An arginine on a helix sits beside an exposed strand edge on our target, a bacterial ferredoxin, and a 94-residue minibinder is modelled against this site. All structures and binding effects here are computed, and only experiments could confirm them.

Target sequence: MIVHYGYLDASGEYFITVDDSKCSVCEEKGCIKACPKSILVERENDYGEKVMVVKDEIRKMLKYVCSECKPSVNRLPLPCVTACPYDAITHSW

Starting binder: QTYNLIMRYVLKVDEDGEYTAEAILYNDNDEYYDFEIDFDKNGKVLGYVYSEAEEKPPVKTKYSKPSAEMLQDAKEAVAKIMGISVSNINLTVQ

Modelled complex:
Amino acid sequence: MIVHYGYLDASGEYFITVDDSKCSVCEEKGCIKACPKSILVERENDYGEKVMVVKDEIRKMLKYVCSECKPSVNRLPLPCVTACPYDAITHSW
Amino acid sequence: QTYNLIMRYVLKVDEDGEYTAEAILYNDNDEYYDFEIDFDKNGKVLGYVYSEAEEKPPVKTKYSKPSAEMLQDAKEAVAKIMGISVSNINLTVQ
């Protein structure tokens, strides 16, 4: 199951995408601790699998919260993405 | 193309009248899109979560019944998110 967290507005698309089939096999979920804004948590999805999700109140402000990791110049690989050994996480921006 | 939208329930409403609704969009090819859409009290979309699956999502049991206004807001939001015409969506409440 592919899950998209975020929003679309006039300036663009702001989604974090999780592949739950890849994410659910991971016990540690190092992405949660890797996020400098602590916006990720572990929850059970509708199928009883333990997966990483974006906090409910944060999904409507992803553009602003993730801006620290996404400078306009010299952008580095994202901490949450690089911390995932199963390549379960992508960002739309 | 014709799509079917199932509005199941409003998942929660907070103190400011902001709410989250669940809607399931599917087509004739059994492609399912399960939405959780965050609305302000006036029906403006604040954010959303959606999933893509080839099987119908399970029924959740902790919901309020939607109002007619909430149903229309969900239909319009899903159409905009998916880039499809509202006129091609058949809405059902479950």
């Amino acid at each position: 199951m592919i899950v998209h967290y975020g929003y679309l507005d006039a300036s663009g698309e702001y989604f974090i995408t999780v592949d739950d089939s890849k994410c659910s096999v991971c016990e540690e979920k190092g992405c949660i601790k890797a996020c400098p804004k602590s916006i990720l948590v572990e929850r059970e999805n509708d199928y009883g699998e333990k997966v990483m999700v974006v906090k409910d109140e944060i999904r409507k402000m992803l553009k602003y919260v993730c801006s620290e990791c996404k400078p306009s110049v010299n952008r580095l690989p994202l901490p949450c993405v690089t911390a995932c050994p199963y390549d379960a996480i992508t960002h739309s921006w | 193309q014709t799509y079917n939208l199932i509005m199941r329930y409003v998942l929660k409403v907070d103190e400011d009248g902001e709410y989250t609704a669940e809607a399931i969009l599917y087509n004739d090819n059994d492609e399912y899109y399960d939405f959780e859409i965050d609305f302000d009290k006036n029906g403006k979309v604040l954010g959303y979560v959606y999933s893509e699956a080839e099987e119908k999502p399970p029924v959740k049991t902790k919901y309020s019944k939607p109002s007619a206004e909430m149903l229309q807001d969900a239909k319009e939001a899903v159409a905009k998110i998916m880039g499809i015409s509202v006129s091609n969506i058949n809405l059902t409440v479950q």

The binder's fifth strand pairs with that edge, making backbone hydrogen bonds from Tyr48, Tyr50 and Glu52 to the target's Gly6, His4 and Ile2. Salt bridges flank the pairing, two of them to the arginine, Arg59. Each mutant is built on the working design, the best so far. Changes are always in the binder.

## Mutant 1

Changing glutamate 18 to glutamine, glycine 47 to valine, tyrosine 48 to phenylalanine and tyrosine 50 to leucine seems to hurt predicted binding. No reliable pose emerges. Glu18 had a salt bridge to the target's Lys60, and both tyrosines lay against its Phe15, so there are several possible causes.

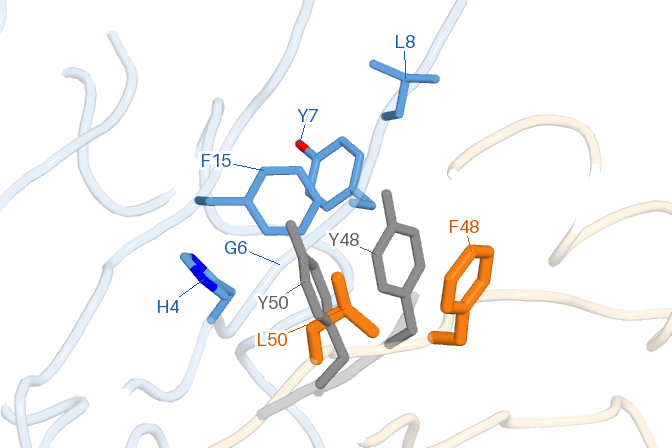
Tyrosine 48 to phenylalanine and tyrosine 50 to leucine, laid onto the earlier pose, with old side chains gray, new ones orange and target residues, including His4, Tyr7 and Phe15, blue. Only one of the repeated predictions is pictured each time, with dashes for its possible hydrogen bonds; some don't hold up in repeat predictions, and the text doesn't count them.

## Mutant 2

With aspartate 38 to glutamate, glycine 47 to valine, valine 49 to serine and glutamate 52 to lysine, the predicted advantage goes to the working design. The complex is again uncertain. Val49 rested on the target's Tyr5 and Arg59, and serine offers less nonpolar surface, though any of the changes could be responsible.

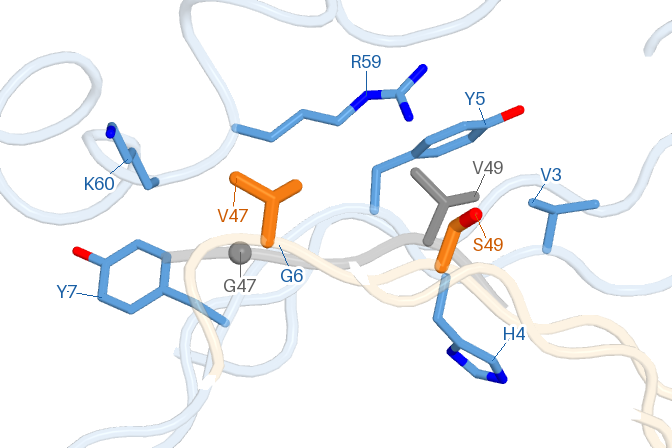
Valine 49 to serine and glycine 47 to valine, near target Tyr5, Arg59 and Lys60.

## Mutant 3

Relative to the working design, tyrosine 48 to histidine is predicted to disfavor complex formation. The binder has no convincing placement. Histidine can make the same backbone bond to the target's Gly6, so the likely problem is a smaller, more polar ring replacing the one that covered target Tyr7 and Phe15.

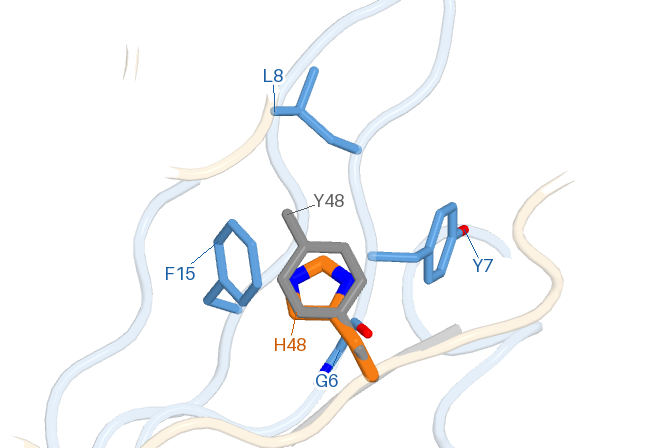
Tyrosine 48 to histidine, near target Gly6, Tyr7 and Phe15.

## Mutant 4

The predicted binding outcome for glycine 47 to serine is a gain. Glycine only grazed the target, whereas serine nestles against its Tyr7, Arg59 and Lys60. A small polar side chain plausibly fills this gap, and may also steady the strand. This becomes the working design.

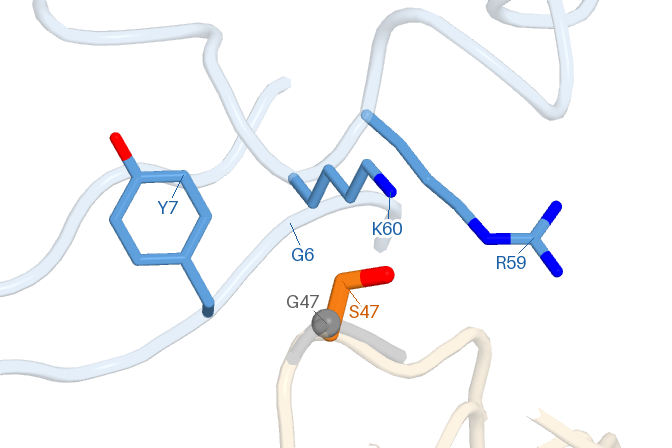
Glycine 47 to serine, beside target Tyr7, Arg59 and Lys60.

## Mutant 5

Aspartate 38 to glutamine, leucine 46 to aspartate, serine 47 to asparagine and alanine 53 to tryptophan together seem to hurt predicted binding badly. Asp46 gains a salt bridge to target Lys60, Asn47 hydrogen-bonds to Arg59, and Trp53 spreads over the target's Met1, Asp46 and Tyr47. Against this, position 38 loses its salt bridge and position 47 leaves target Tyr7. Added contacts need not mean a better design.

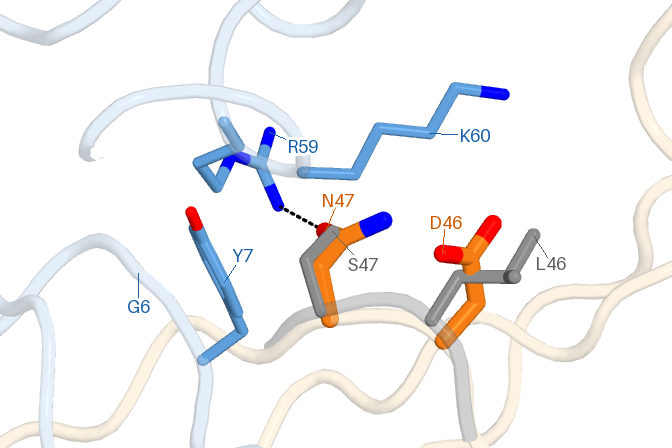
Serine 47 to asparagine and leucine 46 to aspartate, near target Arg59 and Lys60.

## Mutant 6

Alanine 53 to glutamate with lysine 80 to glutamate takes the predicted advantage over the working design. Glu53 reaches the target's Met1 and hydrogen-bonds to its Tyr47, which alanine only brushed. On the binder's helix, Glu80 meets target Leu8, and Ile81 settles on Leu8 and Phe15. This packing may outweigh the lost salt bridges from Glu36 and Asp38 to Arg59. Both changes carry forward.

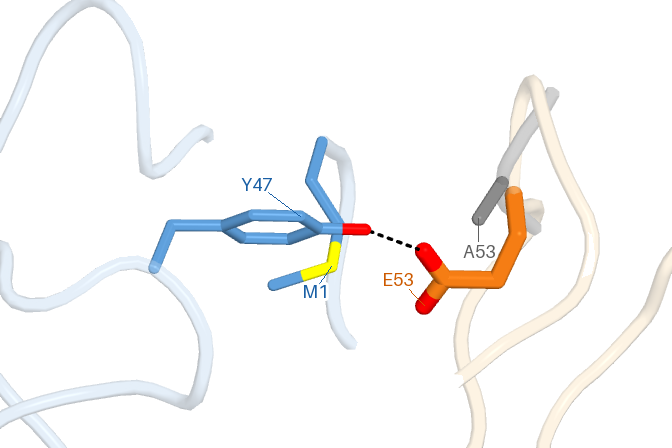
Alanine 53 to glutamate, beside target Met1 and Tyr47.

## Mutant 7

Glutamate 18 to aspartate, leucine 46 to methionine and valine 49 to isoleucine are predicted to disfavor complex formation strongly. Although each is conservative, no dependable pose remains. Aspartate may fall short of the target's Lys60, or isoleucine may crowd its Tyr5 and Arg59.

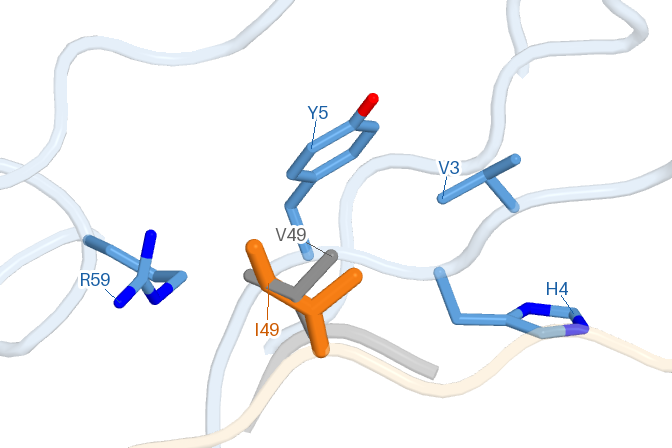
Valine 49 to isoleucine, near target Tyr5 and Arg59.

## Mutant 8

For leucine 46 to tyrosine, serine 47 to alanine and tyrosine 48 to asparagine, the predicted outcome is a large loss. The binder adopts another pose, where none of the three holds a steady contact. Their predecessors touched the target's Arg59, Lys60, Gly6 and Phe15, which suggests that this stretch anchors the binder.

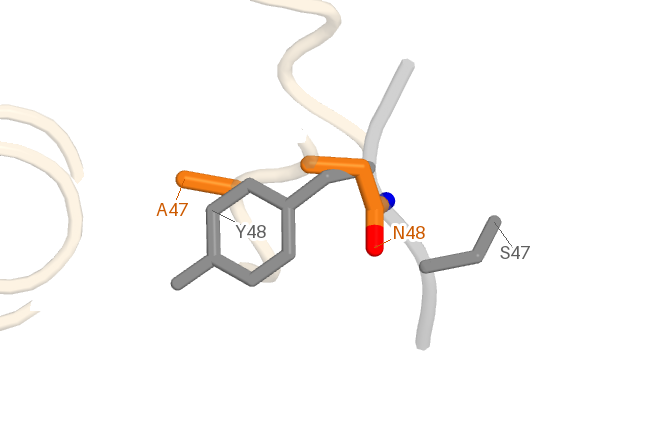
Tyrosine 48 to asparagine and serine 47 to alanine, with the old binder laid onto the new pose and no target residue near enough to draw.

## Mutant 9

Changing serine 47 to arginine seems very harmful to predicted binding. No trustworthy complex forms in the model. Serine sat against the target's Arg59 and Lys60, where a long, positive side chain probably meets both crowding and repulsion.

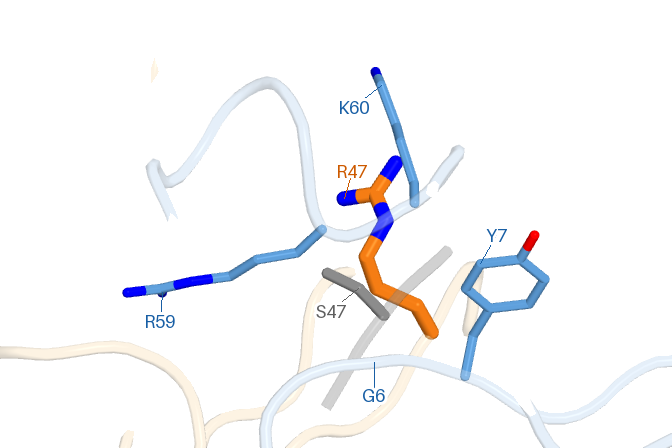
Serine 47 to arginine, laid onto the earlier pose near target Arg59 and Lys60.

## Mutant 10

With methionine 7 to serine, glutamate 54 to serine, leucine 71 to lysine and isoleucine 81 to phenylalanine, the predicted advantage goes to the mutant. Only position 81 steadily touches the target, at Leu8 and Phe15 both before and after. An aromatic ring may fit this nonpolar patch better, although Tyr50 and Glu80 lose their contacts with it and the other changes could act indirectly. All four are kept.

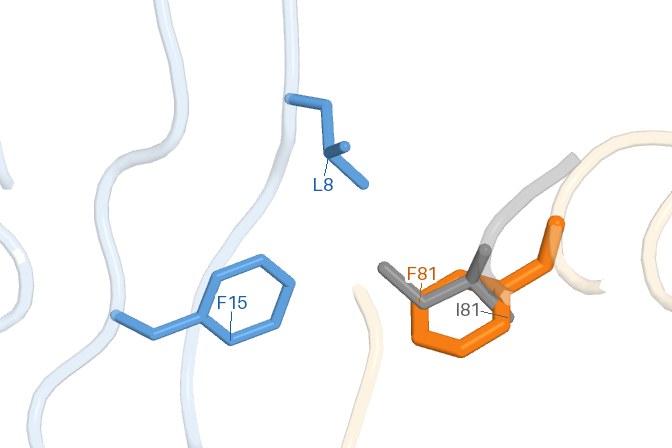
Isoleucine 81 to phenylalanine, against target Leu8 and Phe15.

## Mutant 11

Leucine 46 to tryptophan, glutamate 53 to phenylalanine and phenylalanine 81 to tyrosine are expected to disfavor the complex sharply. All three keep their partners, and Phe53 adds target Tyr47, but Ser51 leaves target Val3 and Pro58 leaves target Asp46. The extra bulk may shift the fit, though the contacts hardly explain so large a drop.

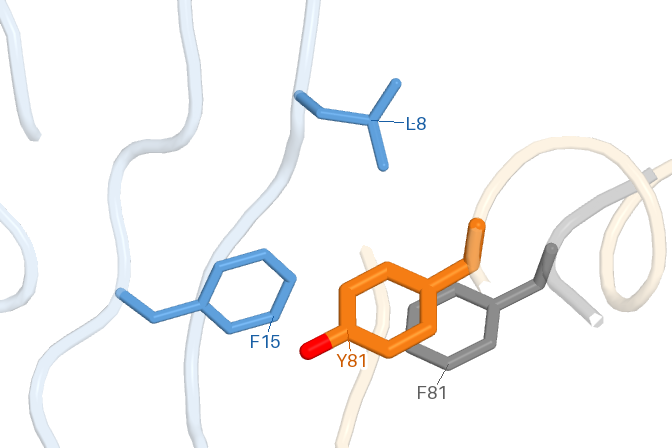
Phenylalanine 81 to tyrosine, against target Leu8 and Phe15.

## Mutant 12

The predicted result of glutamate 18 to arginine, lysine 60 to methionine and phenylalanine 81 to histidine is a loss. Two salt bridges disappear: Arg18 now faces a like charge in the target's Lys60, and the binder's Met60 scarcely reaches target Asp46. His81 still touches Leu8 and Phe15, but with a more polar ring.

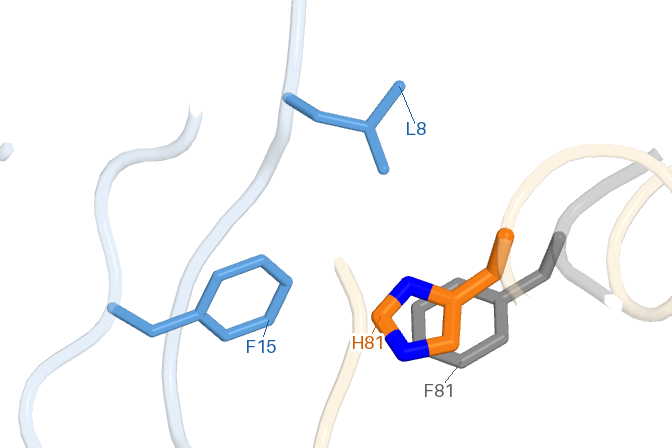
Phenylalanine 81 to histidine, against target Leu8 and Phe15.

## Mutant 13

Tyrosine 50 to proline with glutamate 52 to alanine seems to damage predicted binding severely. The pose becomes uncertain. Glu52 was only skimming target Ile2, but Tyr50 paired with target His4. Proline lacks a backbone NH and distorts strands, making it the likelier cause.

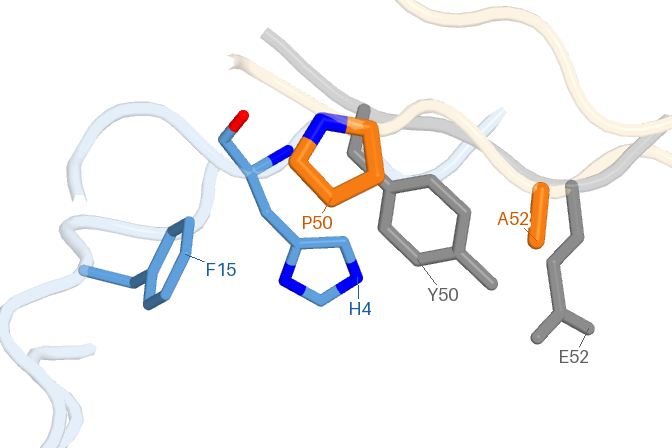
Tyrosine 50 to proline and glutamate 52 to alanine, laid onto the earlier pose near target His4 and Phe15.

## Mutant 14

Against serine 47 to lysine, glutamate 53 to glycine and proline 58 to lysine, the working design holds a wide predicted advantage. No credible pose is found. As in mutant 9, a positive charge at 47 would confront the target's Arg59 and Lys60. The other changes remove side chains that touched its Met1, Asp46 and Tyr47.

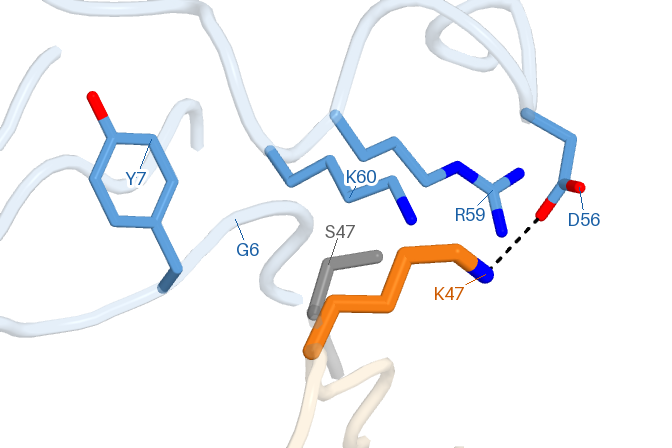
Serine 47 to lysine, near target Arg59 and Lys60.

## Mutant 15

Lysine 12 to arginine, leucine 46 to histidine and glutamate 53 to tyrosine are predicted to disfavor complex formation heavily. Lys12 bridged the target's Asp56 and Glu57, while arginine keeps only Asp56. His46 still meets target Lys60. Tyr53 adds contacts with target Asp46 and Tyr47, yet Ser51 again leaves Val3, perhaps displaced by the nearby ring.

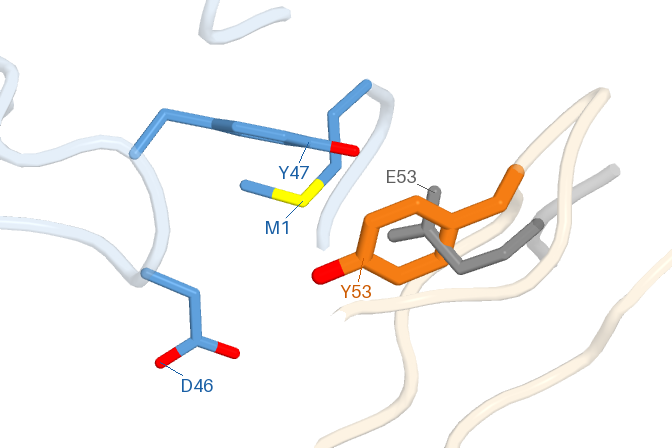
Glutamate 53 to tyrosine, beside target Met1, Asp46 and Tyr47.

## Mutant 16

For aspartate 38 to glycine, glutamate 52 to alanine and glutamate 53 to asparagine, the predicted outcome is a gain. Asn53 stays on target Met1, Ala52 still skims Ile2, and Gly38 gives up a salt bridge to Arg59 that had re-formed. These contacts do not explain the improvement, though shedding three negative charges might help near the target's acidic residues. This is the new working design.

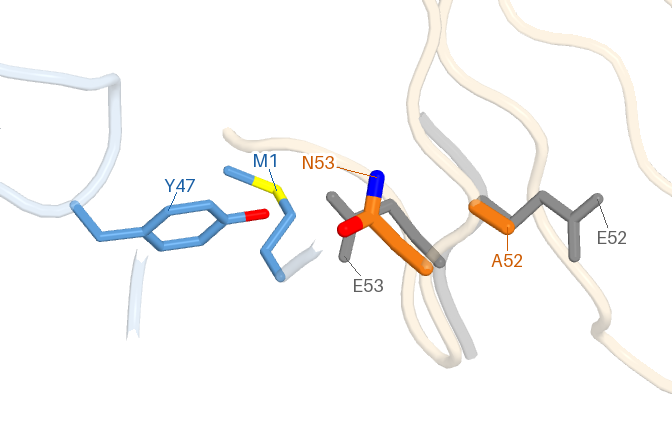
Glutamate 53 to asparagine and glutamate 52 to alanine, near target Met1 and Tyr47.

## Mutant 17

Returning serine 47 to glycine, lysine 71 to leucine and phenylalanine 81 to isoleucine seems to hurt predicted binding greatly. The binder has no reliable placement. Glycine removes the side chain that met target Arg59 and Lys60, and the ring over Leu8 and Phe15 goes too.

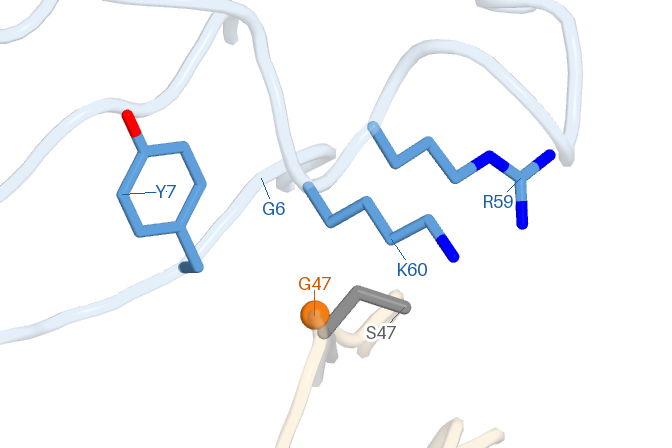
Serine 47 to glycine, near target Arg59 and Lys60.

## Mutant 18

With glutamate 18 to asparagine and serine 47 to glycine, the predicted advantage lies overwhelmingly with the working design. The binder moves: Asn18 meets the target's Met61 and Glu57 backbone, while Gly47 brushes its Tyr64. Both old side chains engaged target Lys60, so losing them together may release the original pose.

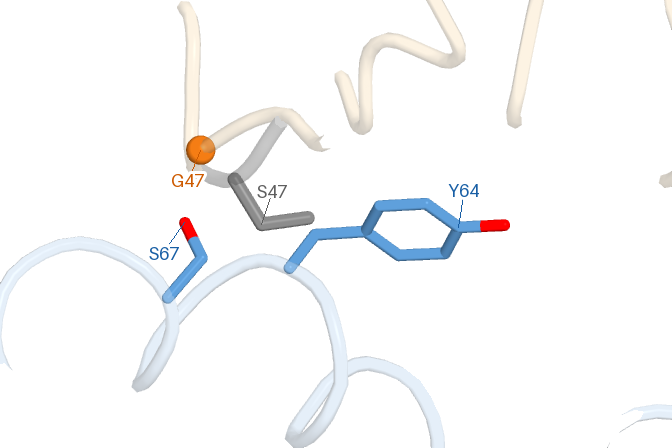
Serine 47 to glycine, with the old binder laid onto the new pose near target Tyr64 and Ser67.

## Mutant 19

Glutamate 18 to arginine with phenylalanine 81 to alanine is predicted to disfavor the complex. Arginine again replaces a salt bridge to target Lys60 with like charges. Alanine loses target Phe15 and hardly reaches Leu8, and Tyr48 moving onto Phe15 apparently does not compensate.

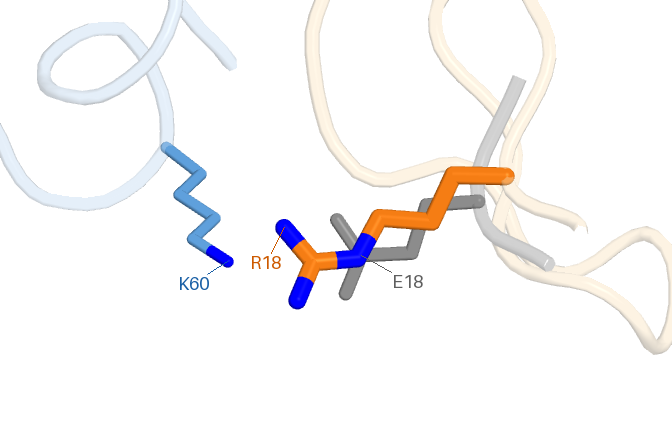
Glutamate 18 to arginine, beside target Lys60.

## What the target wants

Mutant 16 is the best design overall, with a confidently modelled interface and far better predicted binding than the start.

Final binder: QTYNLISRYVLKVDEDGEYTAEAILYNDNDEYYDFEIGFDKNGKVLSYVYSANSEKPPVKTKYSKPSAEMKQDAKEAVAEFMGISVSNINLTVQ

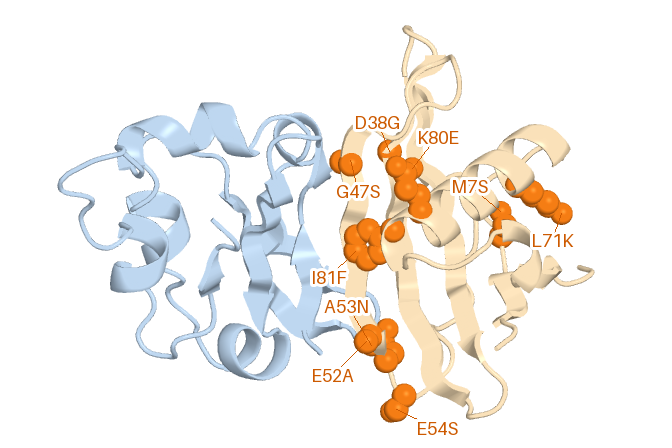
The final complex, with the target pale blue, the binder pale orange and side chains that differ from the start as orange spheres.

The predictions favor an intact binder strand paired with the target's Gly6 and His4 through Tyr48 and Tyr50, with Val49 resting on target Tyr5 and Arg59. The clearest evidence, from single changes, supports tyrosine over histidine at 48 and a small serine at 47, against the target's Arg59 and Lys60.

Combined changes more tentatively favor Glu18 and Leu46 at target Lys60, the binder's Lys60 and Pro58 at target Asp46, phenylalanine at 81 on the Leu8 and Phe15 patch, and a modest polar residue at 53 beside Met1. The salt bridges to Arg59 appear dispensable.

The predictions argue against positive charge at 18 or 47, glycine at 47, proline within the paired strand, and bulky rings at 46 or 53, even when they add contacts.